Researcher: The target is an AraC family transcriptional regulator from Gammaproteobacteria.

Target sequence: MKIYNFFKTVTVLILAVSFNCYSFASETNTSTESSTEIAEQLEQLKSQVLQLNRELFILEEDLLFPASTQIAVFVSVDTGQFFAIDSVEVKINDKDVAGFLYTKRQREALEQGGIQKLYLGNLKIGQYQLTAIFTGVDSEGRMVKRAAEYQFDKDDESLMIELKVVDDTKTYRSQVFVEEWVL

Starting minibinder sequence: MSLEEKEKDLQKRAADNAKDVDALKEIQEEVKEVIKDIRENGKDDGEYLFSFMILFQILMEMIASLEQ

The predicted pose of the binder on its target:
């Protein structure tokens, strides 16, 4: 089962981190750092890996039920030269499902080709229209709004919708594209 | 290298280099290239795309934590 294999893969990563911690302690002659500092940093990494496991486990449980309801929405930025994002708003059939106000740090991280999980939720089988509205500032300092509308059919499989903010070098403007992925 | 093998390799390298911002940034760029390849060539690989996008987000958090 693909879901079971993903779960096992993440579990192997956790075990590998634990083995590396043990092996790392055995190879202390190549590191002058104290074992306490190394252990604390490994615990921080383990916490981040455990958070990944929790998020993947939640998605895998949703995929174990009939997939008729599962949907994810991600935001990705391919470059941020023509558009500095301040906010995003997502509606599905005119209902607000997600929104986010970016701090400077969050915007800068996203503009380096970052990826944001914006929404994990459920939609019944049916036909939908997604509207995504990004607001921000263009390269000349002007306030601008970029929007995309996307009609899709939700079937009985888990769905991911990617909102892609892409610089268009032909027009020197950013555009918002919507891409659909069956999980 | 298969997507499964790439995922294991990149996850292991992130764990092995957890204190090295420059190494984590290099790993993050490799994850970005895998994501790009799936977007362009791998329409049936949505489960892997999701996993690599999550790994990318975790790498962003790790780098931000080390740079504060």
């Amino acid at each position: 089962m693909k879901i079971y294999n993903f779960f096992k893969t993440v579990t192997v990563l956790i075990l590998a981190v634990s083995f590396n911690c043990y092996s790392f302690a055995s190879e202390t002659n190549t590191s002058t750092e104290s074992s306490t500092e190394i252990a604390e940093q490994l615990e921080q990494l383990k916490s981040q890996v455990l958070q990944l496991n929790r998020e993947l486990f939640i998605l895998e449980e949703d995929l174990l039920f009939p997939a008729s309801t599962q949907i994810a929405v991600f935001v990705s930025v391919d470059t941020g030269q023509f558009f500095a994002i301040d906010s995003v708003e997502v509606k599905i059939n005119d209902k607000d499902v997600a929104g986010f106000l970016y701090t400077k740090r969050q915007r800068e991280a996203l503009e380096q080709g970052g990826i944001q999980k914006l929404y994990l939720g459920n939609l019944k089988i049916g036909q939908y229209q997604l509207t995504a509205i990004f607001t921000g500032v263009d390269s000349e300092g002007r306030m601008v709004k970029r929007a995309a509308e996307y009609q899709f059919d939700k079937d009985d499989e888990s769905l991911m919708i990617e909102l892609k903010v892409v610089d268009d070098t032909k027009t020197y403007r950013s555009q918002v594209f919507v891409e659909e992925w069956v999980l | 290298m298969s997507l499964e093998e790439k995922e294991k390799d990149l996850q292991k390298r992130a764990a092995d280099n957890a204190k090295d911002v420059d190494a984590l940034k290099e790993i993050q760029e490799e994850v970005k290239e895998v994501i790009k390849d799936i977007r362009e060539n791998g329409k049936d690989d949505g489960e892997y795309l999701f996993s690599f996008m999550i790994l990318f987000q975790i790498l962003m958090e790790m780098i931000a934590s080390l740079e504060q």

Modeller: All structures and binding effects here are computed predictions, not experimental measurements.

Researcher: Tell me if Lys32Arg in the binder compromises binding.

Modeller: It doesn't; it is predicted to strengthen it. Lys32, in helix 2, only grazes the target's Gln112 and Gly113. Arginine hydrogen-bonds to the backbone of both and packs against Gly113, probably because its broad guanidinium group suits exposed carbonyls. This becomes the best design so far.

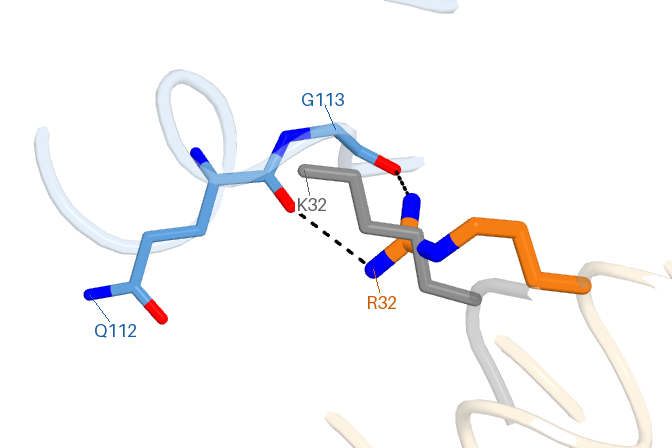
Lys32Arg beside the target's Gln112 and Gly113, with the old side chain gray, the new one orange and target residues blue. Throughout, dashed lines are the polar contacts of just the one model drawn; some don't hold up in repeat predictions, and the text doesn't count them.

Researcher: Tell me whether the Ala15Leu + Ser65Asn + Gln68Lys variant gains or loses affinity.

Modeller: It loses a great deal of predicted affinity, and no reliable pose emerges. Ala15 in helix 1 has no stable target contact, while Ser65 in helix 3 brushes the target's Arg105 and Gln68, just beyond the helix, rests against it. Lysine might repel that arginine, but no mutation can be singled out. All three are dropped.

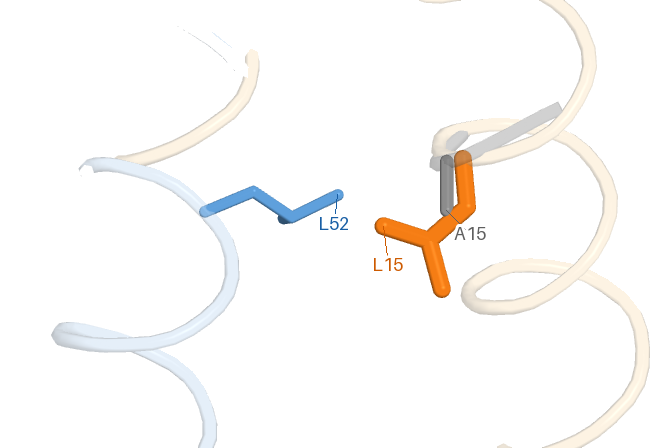
Ala15Leu near the target's Leu52, with the variant overlaid on the earlier pose.

Researcher: How does Glu47Asp look for binding?

Modeller: Very poor; predicted binding deteriorates sharply, leaving no dependable pose. Glu47, in helix 3, hardly meets the target's Leu183, and aspartate keeps the charge on a shorter side chain. The contacts don't explain so large a loss. Glu47 stays.

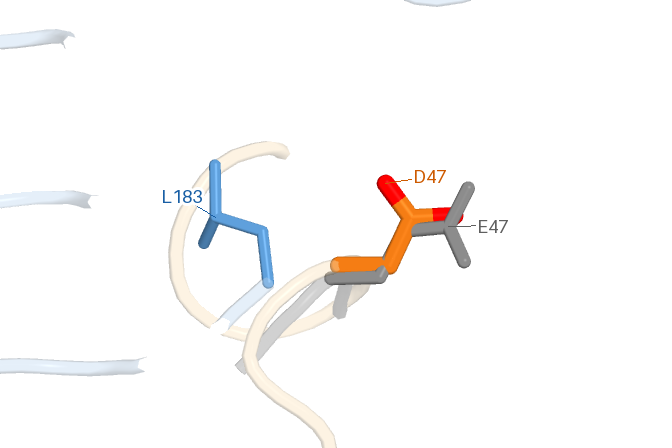
Glu47Asp near the target's Leu183, with the variant overlaid on the earlier pose.

Researcher: How would you describe the impact of Ile54Met + Ala64Leu?

Modeller: Strongly positive, most likely. Both sit in helix 3. Met54 lies against the target's Phe74 and Lys117, as isoleucine does. Ala64 only skims the target's Arg105, whereas Leu64 packs against Arg105, Gln106 and Ala109 and makes a backbone hydrogen bond to Arg105. The larger nonpolar side chain plausibly covers that target helix better, though Met54 may contribute too. Although the binder's Gln57 loses its hydrogen bond to the target's Lys117 backbone, both mutations carry forward.

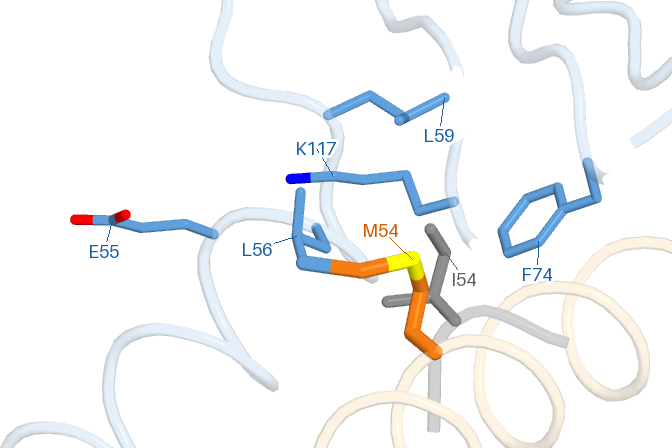
Ile54Met with target residues including Leu59, Phe74 and Lys117.

Researcher: Tell me if Arg32Thr compromises binding.

Modeller: Yes, severely, in the prediction. Arginine's hydrogen bonds to the backbone of the target's Gln112 and Gly113 disappear, threonine finds no lasting contact, and the binder shifts. Since lysine also fares worse than arginine, this position seems to need both reach and a good hydrogen-bonding tip. Arg32 is retained.

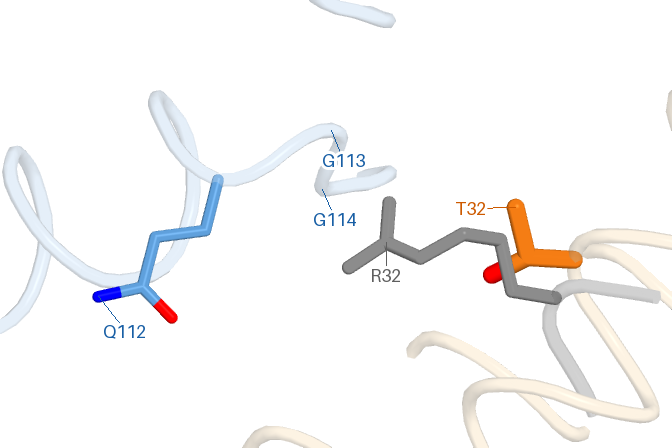
Arg32Thr beside the target's Gln112, Gly113 and Gly114.

Researcher: Does the Ile38Trp + Glu47Arg + Leu55Tyr variant gain or lose affinity?

Modeller: It is predicted to lose heavily, and cannot be placed on the target with confidence. Beforehand, Ile38 in helix 2 brushes the target's Trp181, Glu47 rests on the target's Leu183, and Leu55 in helix 3 has no regular partner. Two bulky aromatics arrive with a charge reversal, so the cause is unresolved. None is kept.

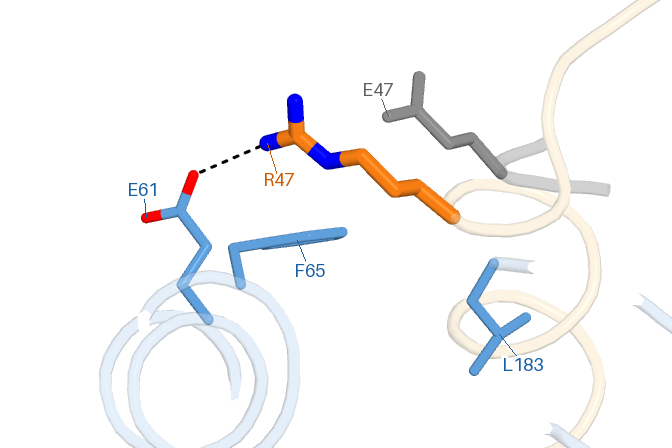
Glu47Arg with the target's Glu61, Phe65 and Leu183.

Researcher: How does Glu7Leu + Ser51Gln + Gln57Asp look?

Modeller: Promising: modelled binding improves. Position 7, in helix 1, makes no stable target contact either way. In helix 3, Gln51 reaches the target's Leu63, which serine does not. Gln57 only packs against the target's Lys117, while Asp57 also meets Gln116 and hydrogen-bonds to the Lys117 backbone. A short carboxylate may suit that strand, but the pose also moves and the credit is shared. This is now the best design so far.

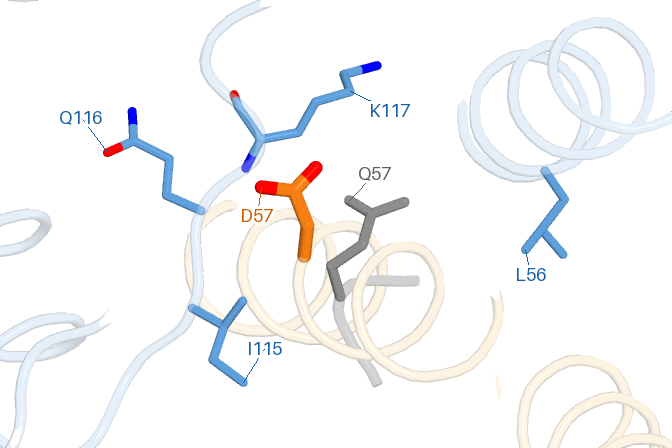
Gln57Asp beside the target's Ile115, Gln116 and Lys117.

Researcher: How would you describe the impact of Glu47Arg + Ile58Ala?

Modeller: Negligible, most likely. Arg47 grazes the target's Leu183 just as glutamate does. In helix 3, Ala58 gives up isoleucine's contact with the target's Leu56, and the pose shifts. That contact appears dispensable, and Arg47 looks tolerable here, which suggests it is not solely behind the earlier triple mutant's loss. Neither is adopted.

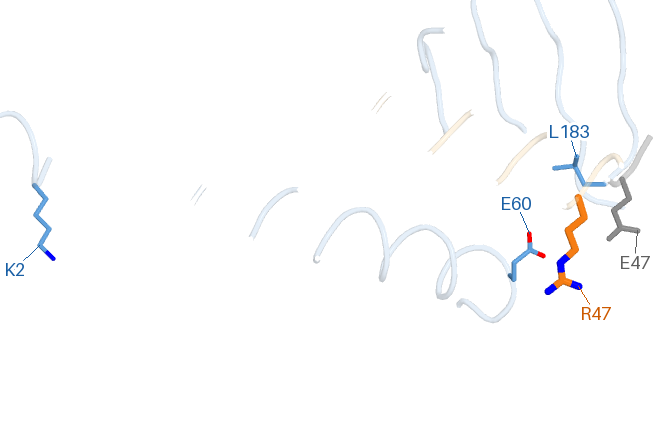
Glu47Arg with the target's Lys2, Glu60 and Leu183.

Researcher: Tell me if Gln51Lys + Glu61Tyr compromises binding.

Modeller: No, predicted binding is intact, though no better. Lys51 keeps glutamine's contact with the target's Leu63 and adds Leu59. Tyr61, in helix 3, removes a negative charge near the target's Glu55 but finds no partner. Meanwhile the binder's Glu67 loses a salt bridge to the target's Arg105, so gains and losses may cancel. The best design so far stands.

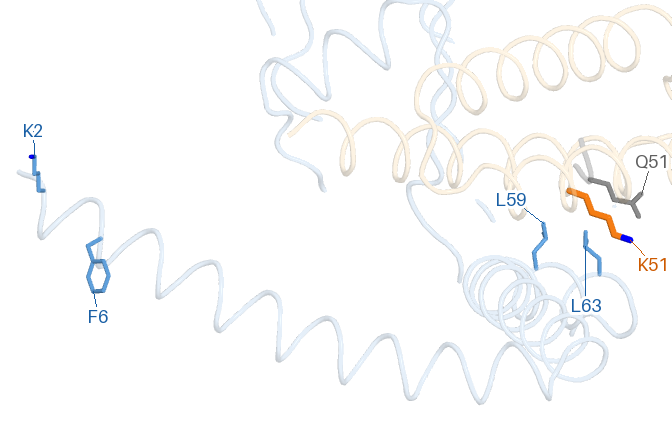
Gln51Lys with target residues including Leu59 and Leu63.

Researcher: Tell me whether the Gln11Arg variant gains or loses affinity.

Modeller: Neither; computed affinity is essentially unchanged. Gln11, in helix 1, scarcely reaches the target's Leu59. Arginine forms salt bridges with the target's Glu61 and Asp62, hydrogen-bonds to the Glu61 backbone and leans on Phe57. However, the binder shifts, and its Gln51 and Met54 lose contact with the target's Leu63 and Leu59, respectively. The new charge pairs may merely offset the lost packing. Gln11 stays.

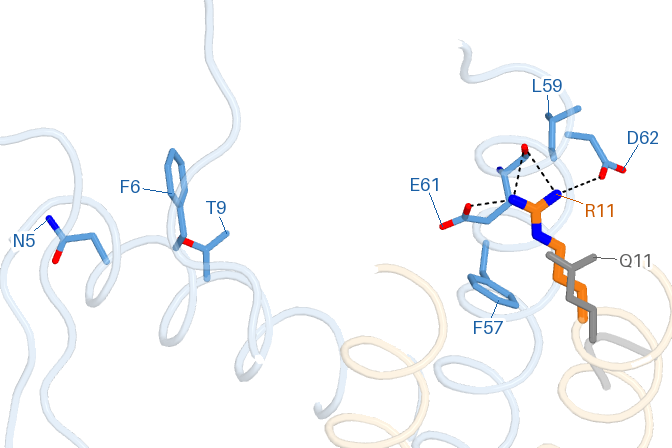
Gln11Arg with target residues including Phe57, Glu61 and Asp62.

Researcher: How does Gly46Thr + Phe50Tyr + Phe56Asn look for binding?

Modeller: Promising: predicted binding improves. All three lie in helix 3. Where glycine makes only glancing contact, Thr46 packs against the target's Trp181 and hydrogen-bonds to the Val182 backbone. Tyr50 keeps phenylalanine's contacts with the target's Leu63, Phe74, Met160 and Leu183, exchanges Ala72 and Leu120 for Pro66, and hydrogen-bonds to Gln70. Asn56 stays against the target's Gly114 and Ile115, adding hydrogen bonds to the Gly113 and Ile115 backbone.

Each adds polar bonding while providing packing, which may explain the gain, though none is isolated. The pose moves, and the binder's Arg32 loses its hydrogen bond to the target's Gly113. All three join the best design so far.

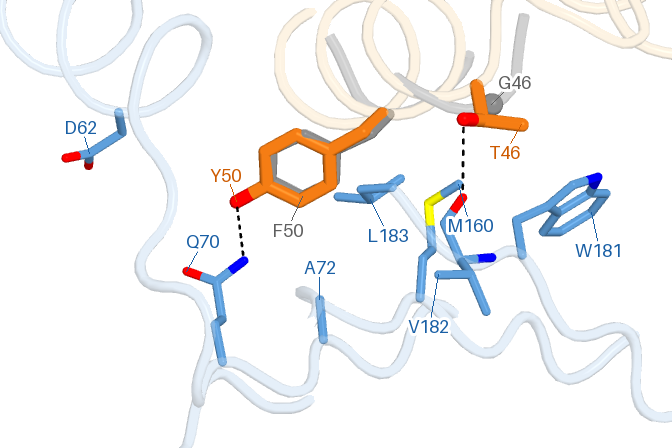
Phe50Tyr and Gly46Thr with target residues including Gln70, Met160, Trp181 and Val182.

Researcher: How would you describe the impact of Gln51Glu + Leu55Phe + Met60Tyr?

Modeller: Negative, most likely. Glu51 loses glutamine's faint contact with the target's Leu63 and Leu64, and Phe55, like leucine, has no stable partner. Tyr60, in helix 3, keeps methionine's contacts with the target's Ala109, Leu110, Gly114 and Gln116 and adds a hydrogen bond to the Gln106 backbone. The pose shifts, perhaps to fit the rigid ring, but the contacts offer no clear cause. The set is discarded.

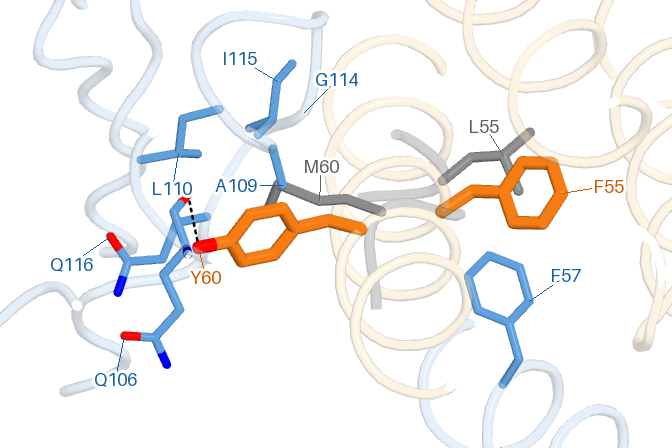
Met60Tyr and Leu55Phe with target residues including Gln106, Ala109, Leu110 and Gln116.

Researcher: Tell me if Gln51Asn + Asn56Phe + Ile63Val compromises binding.

Modeller: Yes, binding is predicted to weaken. Asn51 settles against the target's Leu63, and Val63 in the binder's helix 3 skims the target's Arg105 as isoleucine does. Phe56 still covers the target's Gly114 and Ile115, but its ring cannot make asparagine's hydrogen bonds. The binder's Asp57 also loses its backbone hydrogen bond with the target's Ile115. Losing that network is a plausible cause, although the mutations come together. None carries forward.

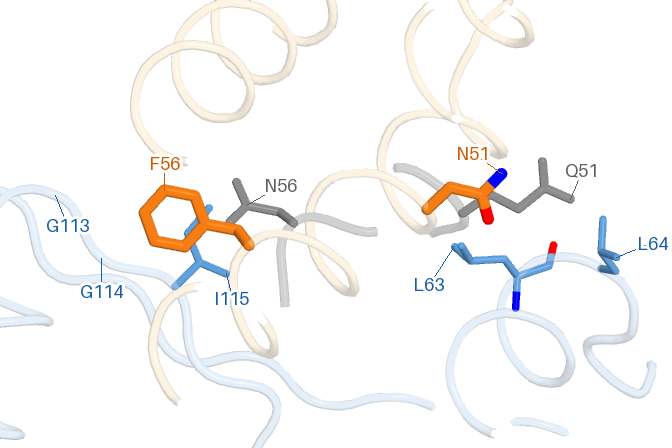
Asn56Phe and Gln51Asn with the target's Leu63, Leu64, Gly113, Gly114 and Ile115.

Researcher: Does the Met53Ala + Met54Phe + Glu67Lys variant gain or lose affinity?

Modeller: It loses substantially in the model. Met53, in helix 3, spans the target's Phe74, Ile115, Met160 and Glu162, whereas alanine reaches only Phe74. Phe54 holds the target's Phe74 and Lys117 but loses Leu63. Position 67, in the binder's tail, only brushes the target's Arg105 with either charge. The pose moves, and the binder's Thr46 and Leu49 lose packing too. A hollowed-out hydrophobic center is my inference, and the mutations are dropped.

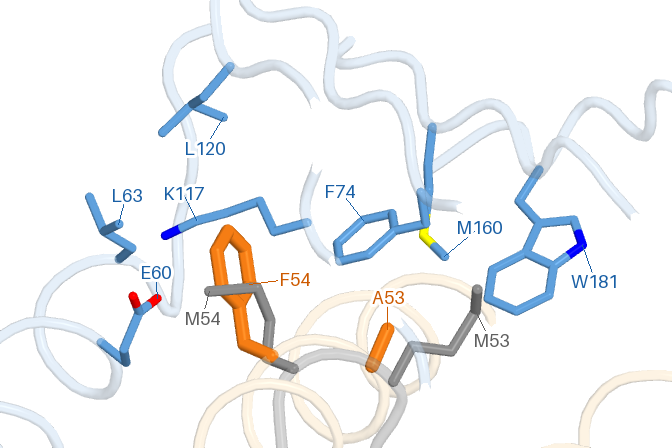
Met54Phe and Met53Ala with target residues including Leu63, Phe74, Lys117 and Met160.

Researcher: How does Arg39His + Leu55Gln + Leu64Thr look?

Modeller: Poor; modelled binding deteriorates. Arg39, in helix 2, forms a salt bridge with the target's Glu162, despite the like charge of nearby Lys164. Histidine replaces it with a hydrogen bond and packs against the target's Trp181. Position 55 still has no steady contact. Thr64 only grazes the target's Arg105, Gln106 and Ala109, where leucine packs. The binder shifts, and its Tyr50 trades a hydrogen bond to the target's Gln70 for one to Glu61. The lost salt bridge or the thinner packing could be responsible, and nothing is kept.

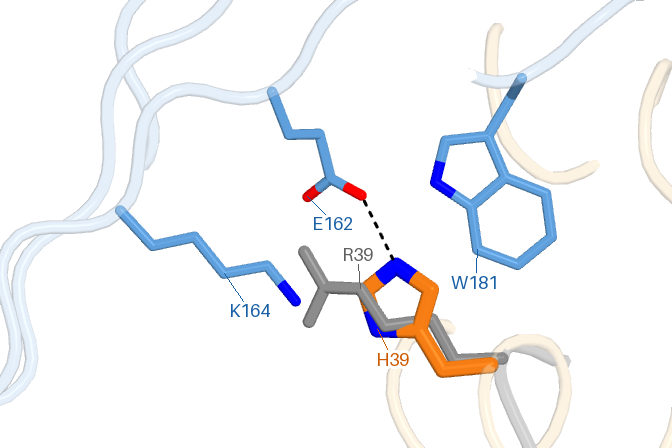
Arg39His with the target's Glu162, Lys164 and Trp181, with the old binder overlaid on the new pose.

Researcher: How would you describe the impact of Gln28Met?

Modeller: Negligible, most likely. Either side chain, in helix 2, makes only passing contact with the target's Gly113 and Gly114, so a more hydrophobic residue probably has little to bury. Gln28 remains.

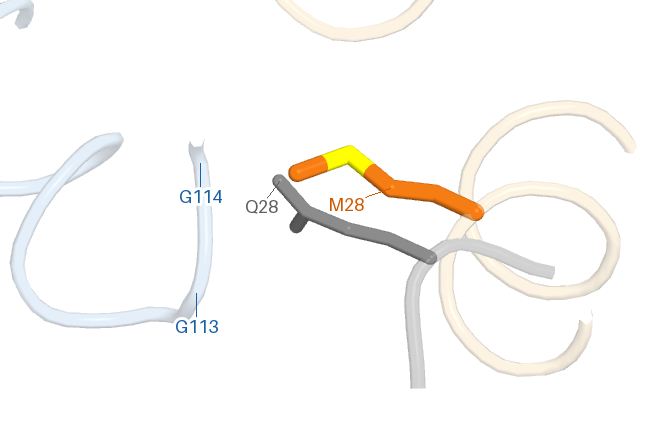
Gln28Met beside the target's Gly113 and Gly114.

Researcher: Tell me if Leu49Phe + Asn56Thr compromises binding.

Modeller: Yes, the predicted loss is large. Phe49, in helix 3, meets the target's Met160 and Trp181 as leucine does. Thr56 stays against the target's Gly114 and Ile115 but lacks asparagine's backbone hydrogen bonds, and the pose shifts. Threonine may be too short to make them, or the added ring may crowd its site. Both are set aside.

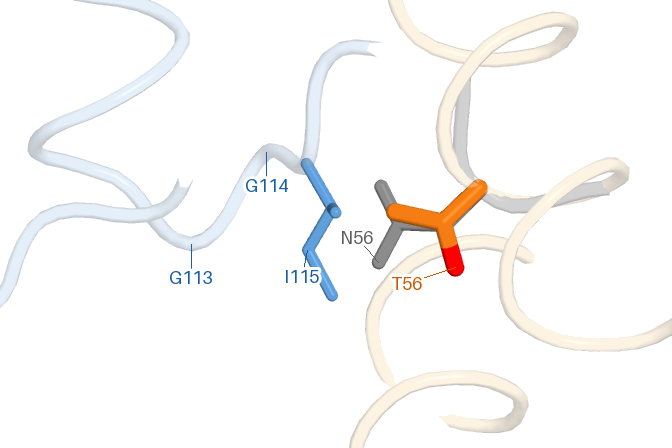
Asn56Thr beside the target's Gly113, Gly114 and Ile115, with the old binder overlaid on the new pose.

Researcher: Which design is best overall?

Modeller: The one combining Glu7Leu + Lys32Arg + Gly46Thr + Phe50Tyr + Ser51Gln + Ile54Met + Phe56Asn + Gln57Asp + Ala64Leu. It is predicted to bind far better than the start, with a confidently modelled interface.

Its sequence is: MSLEEKLKDLQKRAADNAKDVDALKEIQEEVREVIKDIRENGKDDTEYLYQFMMLNDILMEMILSLEQ

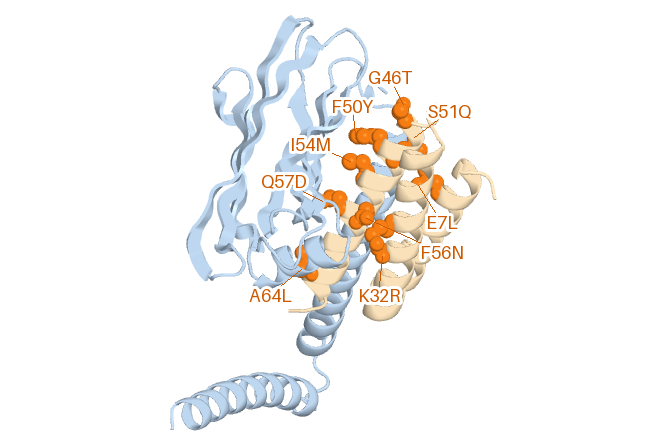
The final complex, with the target pale blue, the binder pale orange and side chains that differ from the start as orange spheres.

Researcher: What does this target want from a binder?

Modeller: The predictions favor an interface carried by helix 3. At its center, the binder's Leu49, Tyr50, Met53 and Met54 supply substantial hydrophobic side chains to the target's Leu63, Phe74, Met160 and Trp181. Further along, the binder's Met60 and Leu64 cover the target helix around Ala109.

Around that packing, they favor compact polar residues that reach the target's backbone: Thr46 for Val182, Asn56 for Gly113 and Ile115, and Asp57 for Lys117. Helix 2 adds Arg39 for the target's Glu162 and Arg32 against its Gly113. Of the retained mutations, only Arg32 is supported in isolation.

They disfavor threonine at binder position 32 and, for unclear reasons, aspartate at 47. With less certainty, because those mutations come in groups, avoid shrinking Met53 or Leu64, replacing Arg39 or Asn56, or putting larger rings at 49, 54 or 60. Extra salt bridges from position 11 and a hydrophobic residue at 28 bring no predicted gain.